# A minibinder against small ribosomal subunit protein uS4

The target is small ribosomal subunit protein uS4 from the TACK group.

Target sequence: MGDPKRPRKKYETPFKPWDKALLEEELRLVGKYGLRNKRELRRFTAELKRIRDLARKSFGMPEEERNRVISQLVSKLYKMGVIDNPNATADDILKLTVEDLLKRRLQTIVYEKGLAKTIHQARQLIVHGHIVIGDRVVDRPNKIVYRDEEDLVRINPRSPLSNPDHPIWEWRREQAQAGAQAQEGVSQAE

Starting binder sequence: HEEEDDDIRYTEEELMEIFGVDSPEFLQEVLELIKEILEDYGLDNISDKEFLYYVRKLVKYAEENQ

This is the structural model for those sequences.
């Protein structure tokens, strides 16, 4: 007989609408970004909280100090690719969501660039050393890809997966063939 | 009677197909993650049917971004 499970608080009240909304949003983020544990999500939630807290605190500062603090924060966020406006305001920073940070993860970038069929494959490619940023192999899915690094993300040229004929890339060849056939069908129908 | 853990009655192969995964180790990570999330919301005593509902939602969200 194993240890009895510790009693947990029974949920005896109706599930509140905002609890359901929070649960649904958490499930959406975990699924969409291919996270493997709550620690990964909480890491980005905590970073967002730090960013927002600094922006909020700036409103109690003298204008000159506030402008300096916000300018420094905006510069960092712009370099990270989290924001696209290098002249963003404290109000713009307060509108950021955890999704804005999650979009900068290497796993997300690999998937969005089409280097992987699924978000889960993107993670596998990274962990197994098939992804480089510039000349450097990066095997951490949660690595933040800076704005100036984004175009340097590619398949490791020393990996067998750099061969475009590798079986792992069959889905790309099938998609390209289907698209070409669809364009031919449209032209013929005209 | 036995306390039901969070295991699902589907076969491992069926669950791997449902989640679109090719690794039993990854499957176990997904199941444990869903259990962890549900516990934060006080849903640690739900039925297998309700648990499967949340499993399917997570898979759907992952698929919708392809």

Every structure and binding outcome here is a prediction drawn from a modelled interface, not a measurement.

## Helices 2 and 3 and the flanking loops

Round 1 changes the binder from E to H at position 39 and Y to I at position 54. As far as predicted binding goes, the pair is detrimental, and the start remains the running best. Binder E39 has no lasting contact, whereas Y54 rests against target L23 and L27. Losing that aromatic cover is the likelier cause, though the variant cannot be placed reliably on the target.

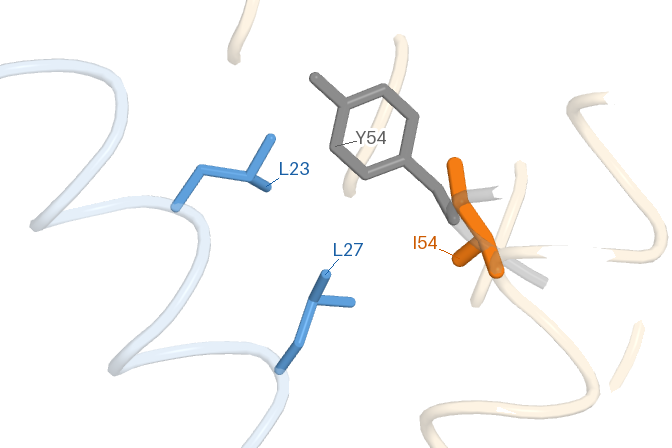
Y to I at binder position 54, with the old side chain in gray, the new one in orange, and target L23 and L27 in blue. Each close-up shows one of several predicted models, with close polar atoms joined by dashes; a bond that most other predictions lack is treated as absent in the text.

Round 2 tries D to N at position 5 and E to G at position 36. Predicted affinity after these replacements is essentially unchanged, and neither is kept. Binder position 5 makes no steady contact in either form. Binder E36 leans on target K38, which glycine only grazes, so this contact appears dispensable.

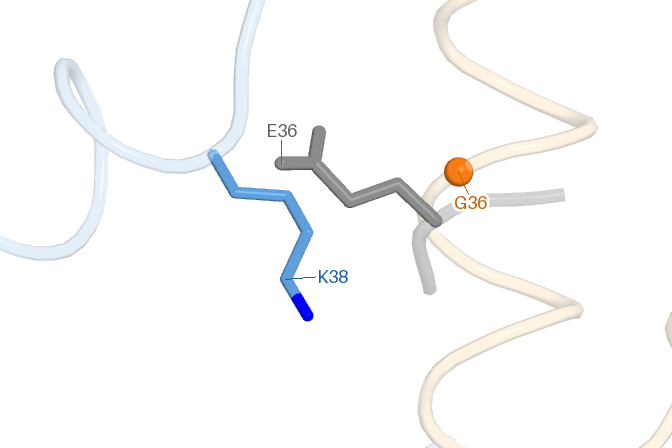
E to G at binder position 36, beside target K38.

Should the binder carry G to V at position 42 and N to D at position 65, as in round 3, its affinity is expected to fall sharply. Binder G42 is a loop residue with no regular partner, while N65 in helix 3 touches target K32 and hydrogen-bonds through its backbone to target Y111. Valine may strain the loop, or the added charge may be unwelcome, but the variant's placement is too uncertain to say.

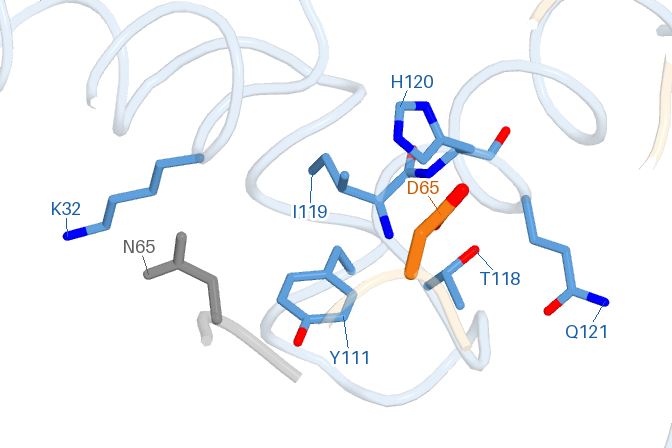
N to D at binder position 65, laid onto the earlier design's pose near target K32, Y111 and H120.

Round 4 makes one replacement, D to Y at position 44. For modelled binding it is neutral, and it is not kept. The binder's loop aspartate has no stable contact, and tyrosine merely brushes target Y11, probably burying too little surface to matter.

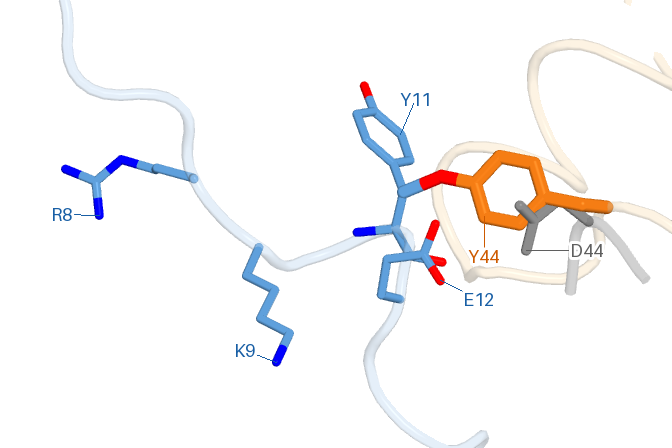
D to Y at binder position 44, with target R8, K9, Y11 and E12.

Round 5 combines D to Y at position 5 with N to Q at position 45. Computed affinity is about the same, and the start stays in place. Neither binder loop position engages the target steadily, before or after.

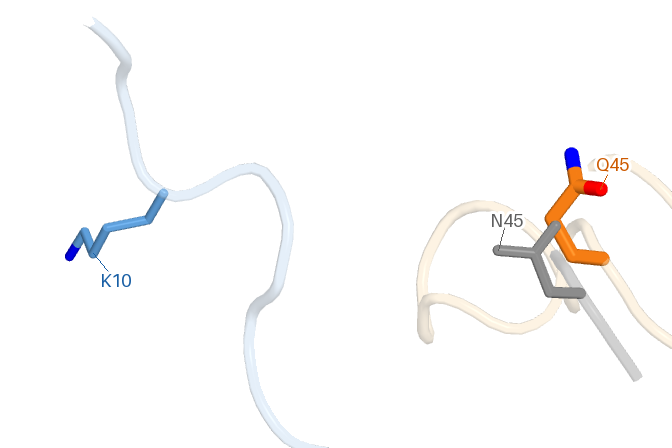
N to Q at binder position 45, with target K10.

## Around target L22 and L23

With Y to V at position 41, in round 6, the binder's affinity is predicted to fall. Binder Y41 in helix 2 lies against target F15, L22 and L23, and hydrogen-bonds to target E26 and the L22 backbone. The variant has no dependable bound model, but valine's short reach and lack of a hydroxyl offer a plausible explanation.

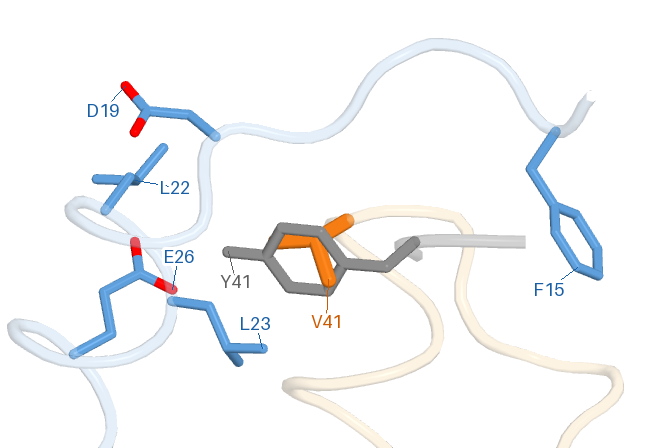
Y to V at binder position 41, among target F15, D19, L22, L23 and E26.

Round 7 brings E to R at position 4 and L to Y at position 38. For binding the target, the pair is predicted to be detrimental. Binder E4 has no consistent partner, while L38 meets target L23. A larger, more polar ring may fit poorly in that leucine pairing, although the variant's position is unresolved and neither replacement is tested alone.

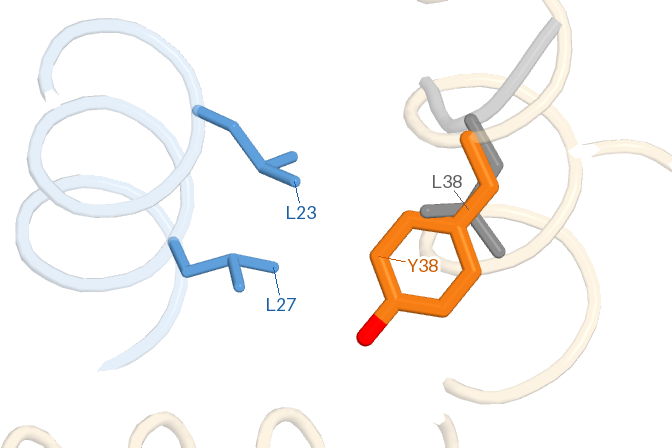
L to Y at binder position 38, with target L23 and L27.

Round 8 tests Y to W at position 41 and Y to K at position 53. Modelled affinity is roughly unchanged, and neither is carried forward. Binder W41 retains target L22, L23 and the hydrogen bond to E26, but gives up F15 and the backbone bond. Binder position 53 loses a faint touch on target E24. Elsewhere, binder I37 and L38 lose target E26 and L23 respectively, while binder Y61 gains target G31. Another aromatic hydrogen-bond donor seems able to stand in for tyrosine.

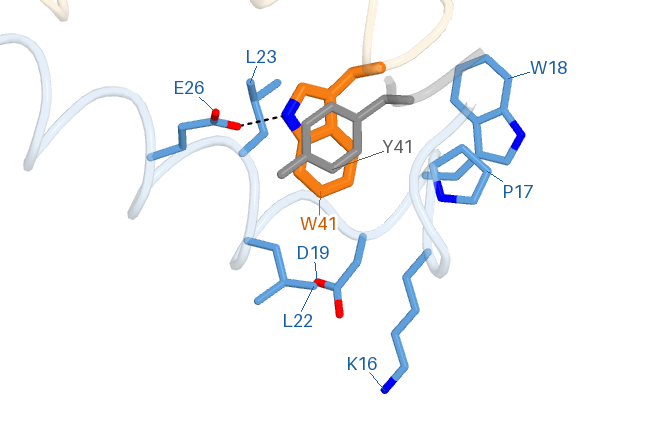
Y to W at binder position 41, with target residues including D19, L22, L23 and E26.

Should the binder carry round 9's G to M at position 42 and Y to K at position 53, its computed affinity drops steeply. Binder G42 has no steady contact, Y53 only skims target E24, and the variant yields no trustworthy arrangement. Because K53 is tolerated in round 8 and both variants lacking G42 fare badly, suspicion falls on the loop, which may need backbone angles that glycine adopts most easily.

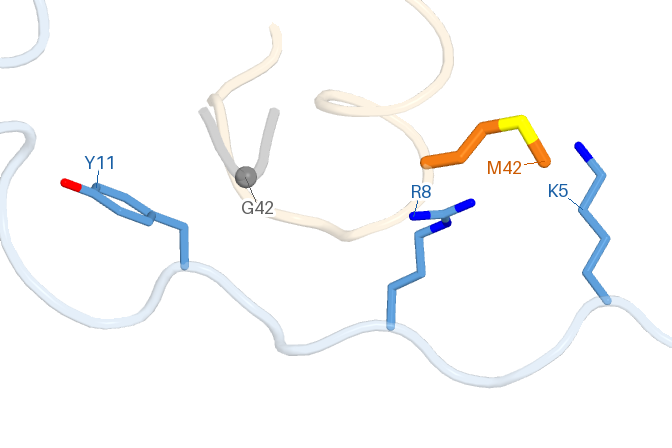
G to M at binder position 42, laid onto the earlier design's pose with target K5, R8 and Y11.

## Along the target helix from D19 to K32

Round 10 replaces a single residue, Y to G at position 61. As far as predicted binding goes, this is strongly beneficial, and the variant becomes the running best. Binder Y61 in helix 3 presses on target L27 and R28, whereas glycine lightly touches R28, G31 and K32. Binder I34, Y41 and Y53 gain contacts with target L27, D19 and K20 respectively, though binder L33 loses target V30. The ring may have been propping the helices apart, so that removing it lets other side chains settle.

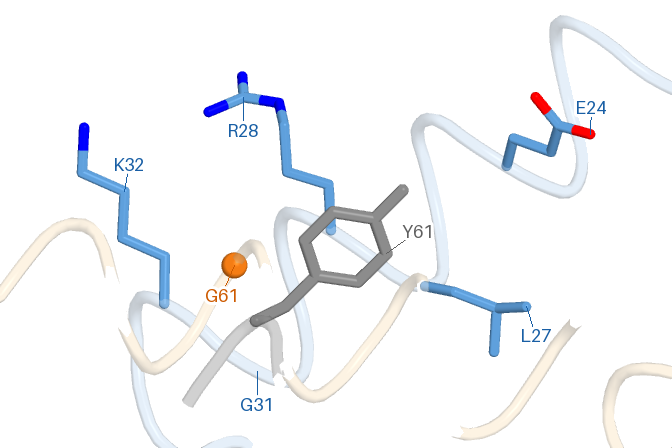
Y to G at binder position 61, opposite target E24, L27, R28, G31 and K32.

Round 11 adds F to E at position 26 and I to L at position 37. Predicted affinity improves, and both join G61 in the running best. Binder E26 keeps phenylalanine's contact with target Q124 and adds a hydrogen bond, as suits an amide partner. Binder L37 trades isoleucine's firm contacts with target E26, L27 and K38 for lighter ones that also reach L23, V30 and R42. Binder L33 regains target V30. Either replacement could account for the gain.

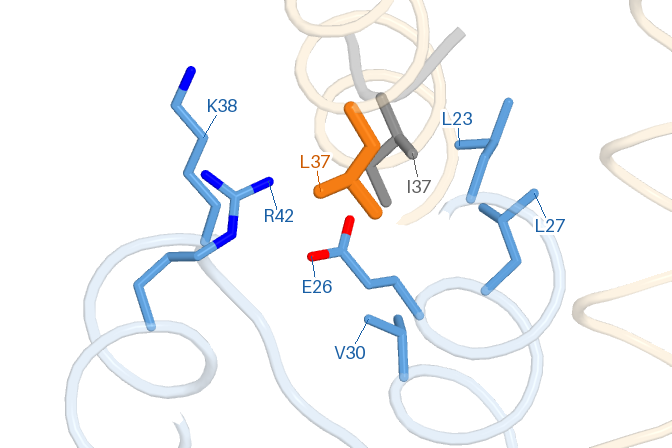
I to L at binder position 37, with target L23, E26, L27, V30, K38 and R42.

If the running best takes Y to M at position 41, as in round 12, its affinity is expected to fall a long way. Methionine still reaches target D19, L22 and L23, but loses F15 and the hydrogen bond to target E26. Alongside the valine and tryptophan variants, this suggests that hydrophobicity alone is not enough and that the site prefers a ring bearing a donor.

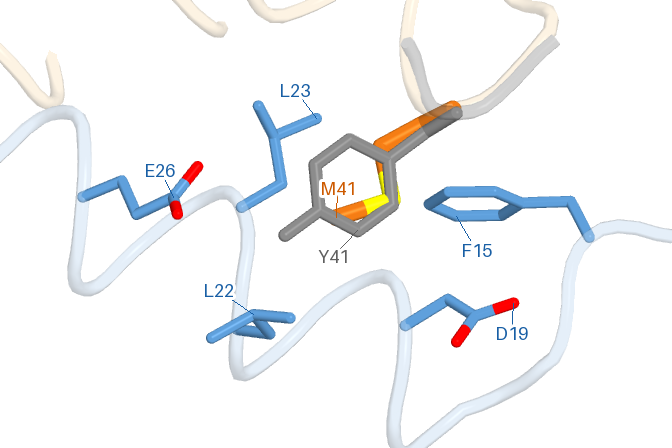
Y to M at binder position 41, among target F15, D19, L22, L23 and E26.

Round 13 pairs Y to I at position 54 with L to Y at position 58. The modelled effect on binding is severely detrimental. Binder I54 holds target L27 but lets go of L23, while binder Y58 meets target V30 and G31 as leucine does. Added contacts from binder E29 and L37 do not compensate. I54 also appears in the poorer variant of round 1, but crowding by the new ring could contribute too.

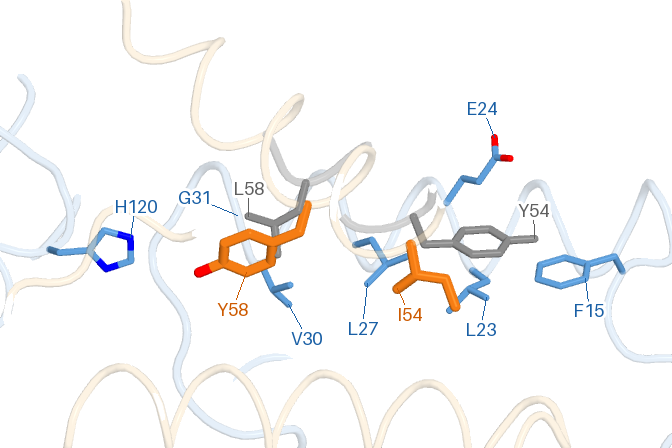
L to Y at binder position 58 and Y to I at position 54, with target residues including L23, L27, V30 and G31.

Round 14 introduces I to L at position 34 and L to A at position 37. Computed affinity afterward is greatly reduced. Binder position 34 contacts target L27 either way, but binder A37 no longer reaches target E26, V30 or R42. The salt bridge from binder K57 to target E24 also disappears. Leucine's light contacts may matter collectively, though the two replacements are not separated.

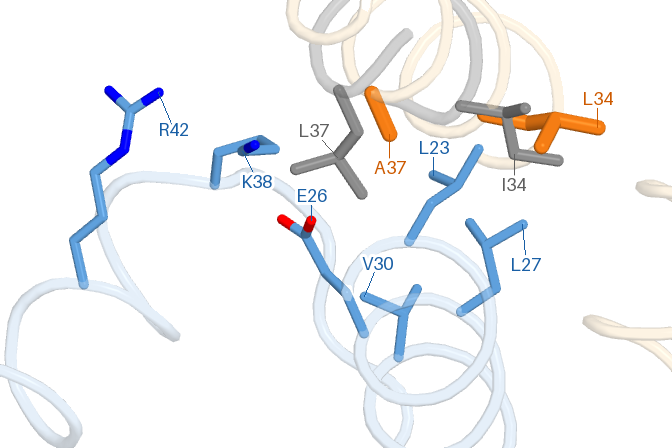
L to A at binder position 37 and I to L at position 34, with target L23, E26, L27, V30, K38 and R42.

Should the binder carry G to A at position 61, as in round 15, its predicted affinity falls sharply. Alanine sits more firmly on target R28 and G31, yet binder K57, A62 and E64 lose their packing on target L27, G31 and R28 respectively. Even a methyl group seems to hold helix 3 away, consistent with glycine's advantage over tyrosine.

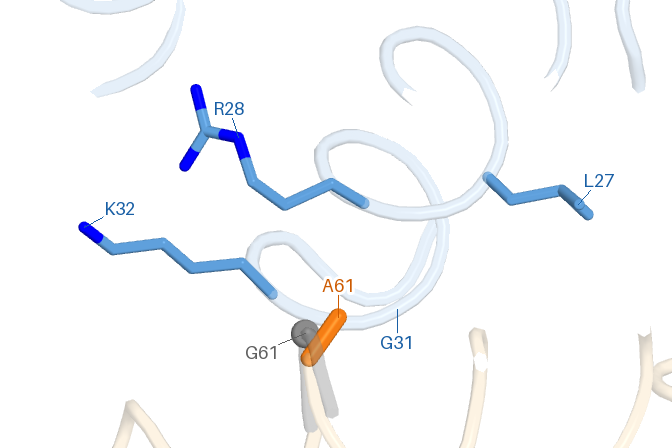
G to A at binder position 61, opposite target L27, R28, G31 and K32.

Round 16 tries I to P at position 46 and L to A at position 58. For predicted binding the pair is beneficial, and both enter the running best. Binder loop position 46 has no lasting contact in either form. Binder L58 bears on target V30 and G31, whereas alanine just brushes L27, R28 and G31. Meanwhile binder L33 gains target L35, and binder L37 settles onto target L27. Less bulk at 58 may allow a closer fit, in keeping with round 13, but proline could also help by stiffening the loop.

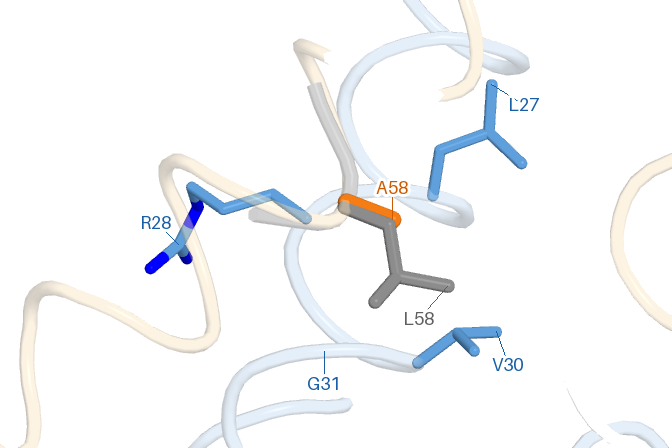
L to A at binder position 58, with target L27, R28, V30 and G31.

## The target loop from L35 to N37

Round 17 makes the replacements E to V at position 26 and L to E at position 33. Expected affinity is reduced, and the running best stands. Binder position 26 only grazes target R36 and Q124 in both models. Binder L33 spans target V30 and L35 through K38, while glutamate hydrogen-bonds to the backbone of N37 and K38 but gives up V30 and L35. Binder L37 also shifts from target K38 toward L23 and E26. The new bonds probably fail to repay the lost nonpolar contact and the cost of partly burying a charge, though V26 may share responsibility.

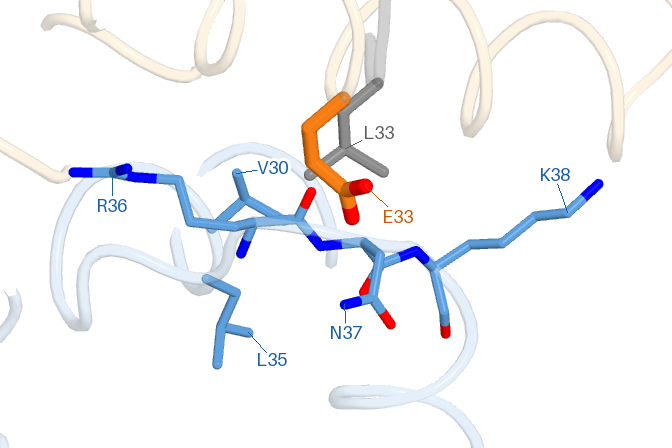
L to E at binder position 33, with target V30, L35, R36, N37 and K38.

## The interface as a whole

The overall best is the round 16 design, predicted to bind far better than the start and modelled with a confident interface. It carries F to E at position 26, I to L at 37, I to P at 46, L to A at 58 and Y to G at 61.

Final binder sequence: HEEEDDDIRYTEEELMEIFGVDSPEELQEVLELIKELLEDYGLDNPSDKEFLYYVRKAVKGAEENQ

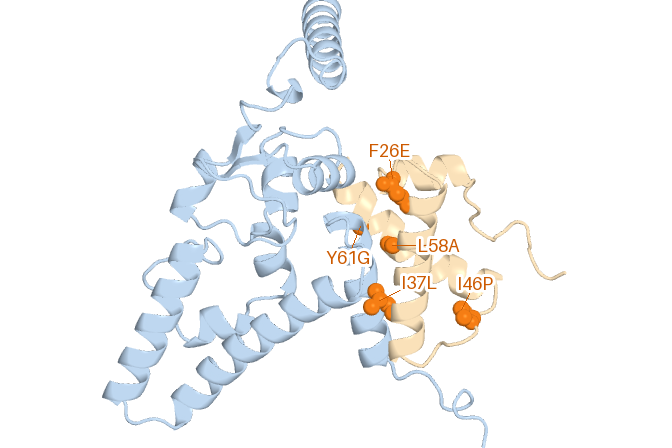
The whole final complex, with the target in pale blue, the binder in pale orange, and side chains that differ from the start as orange spheres.

The predictions favor a hydrophobic binder face, made of L33, I34, L37, L38 and Y54, covering target L23, L27, V30 and the adjoining loop. At binder position 41 they favor an aromatic donor, tyrosine or possibly tryptophan, that hydrogen-bonds to target E26. Acidic residues line the rim of the final model, where binder E29 pairs with target R36, binder D40 with target K38 and R42, and binder E64 with target R28 and K32, although no round tests these positions.

Opposite target G31, the predictions favor very little bulk: glycine at binder position 61 and, less certainly, alanine at 58. They argue against any side chain at 61 and against losing the ring at 41. On the weaker evidence of paired replacements, they also discourage replacing binder G42, placing a charge at 33, shrinking 37 or 54, and enlarging 38 or 58.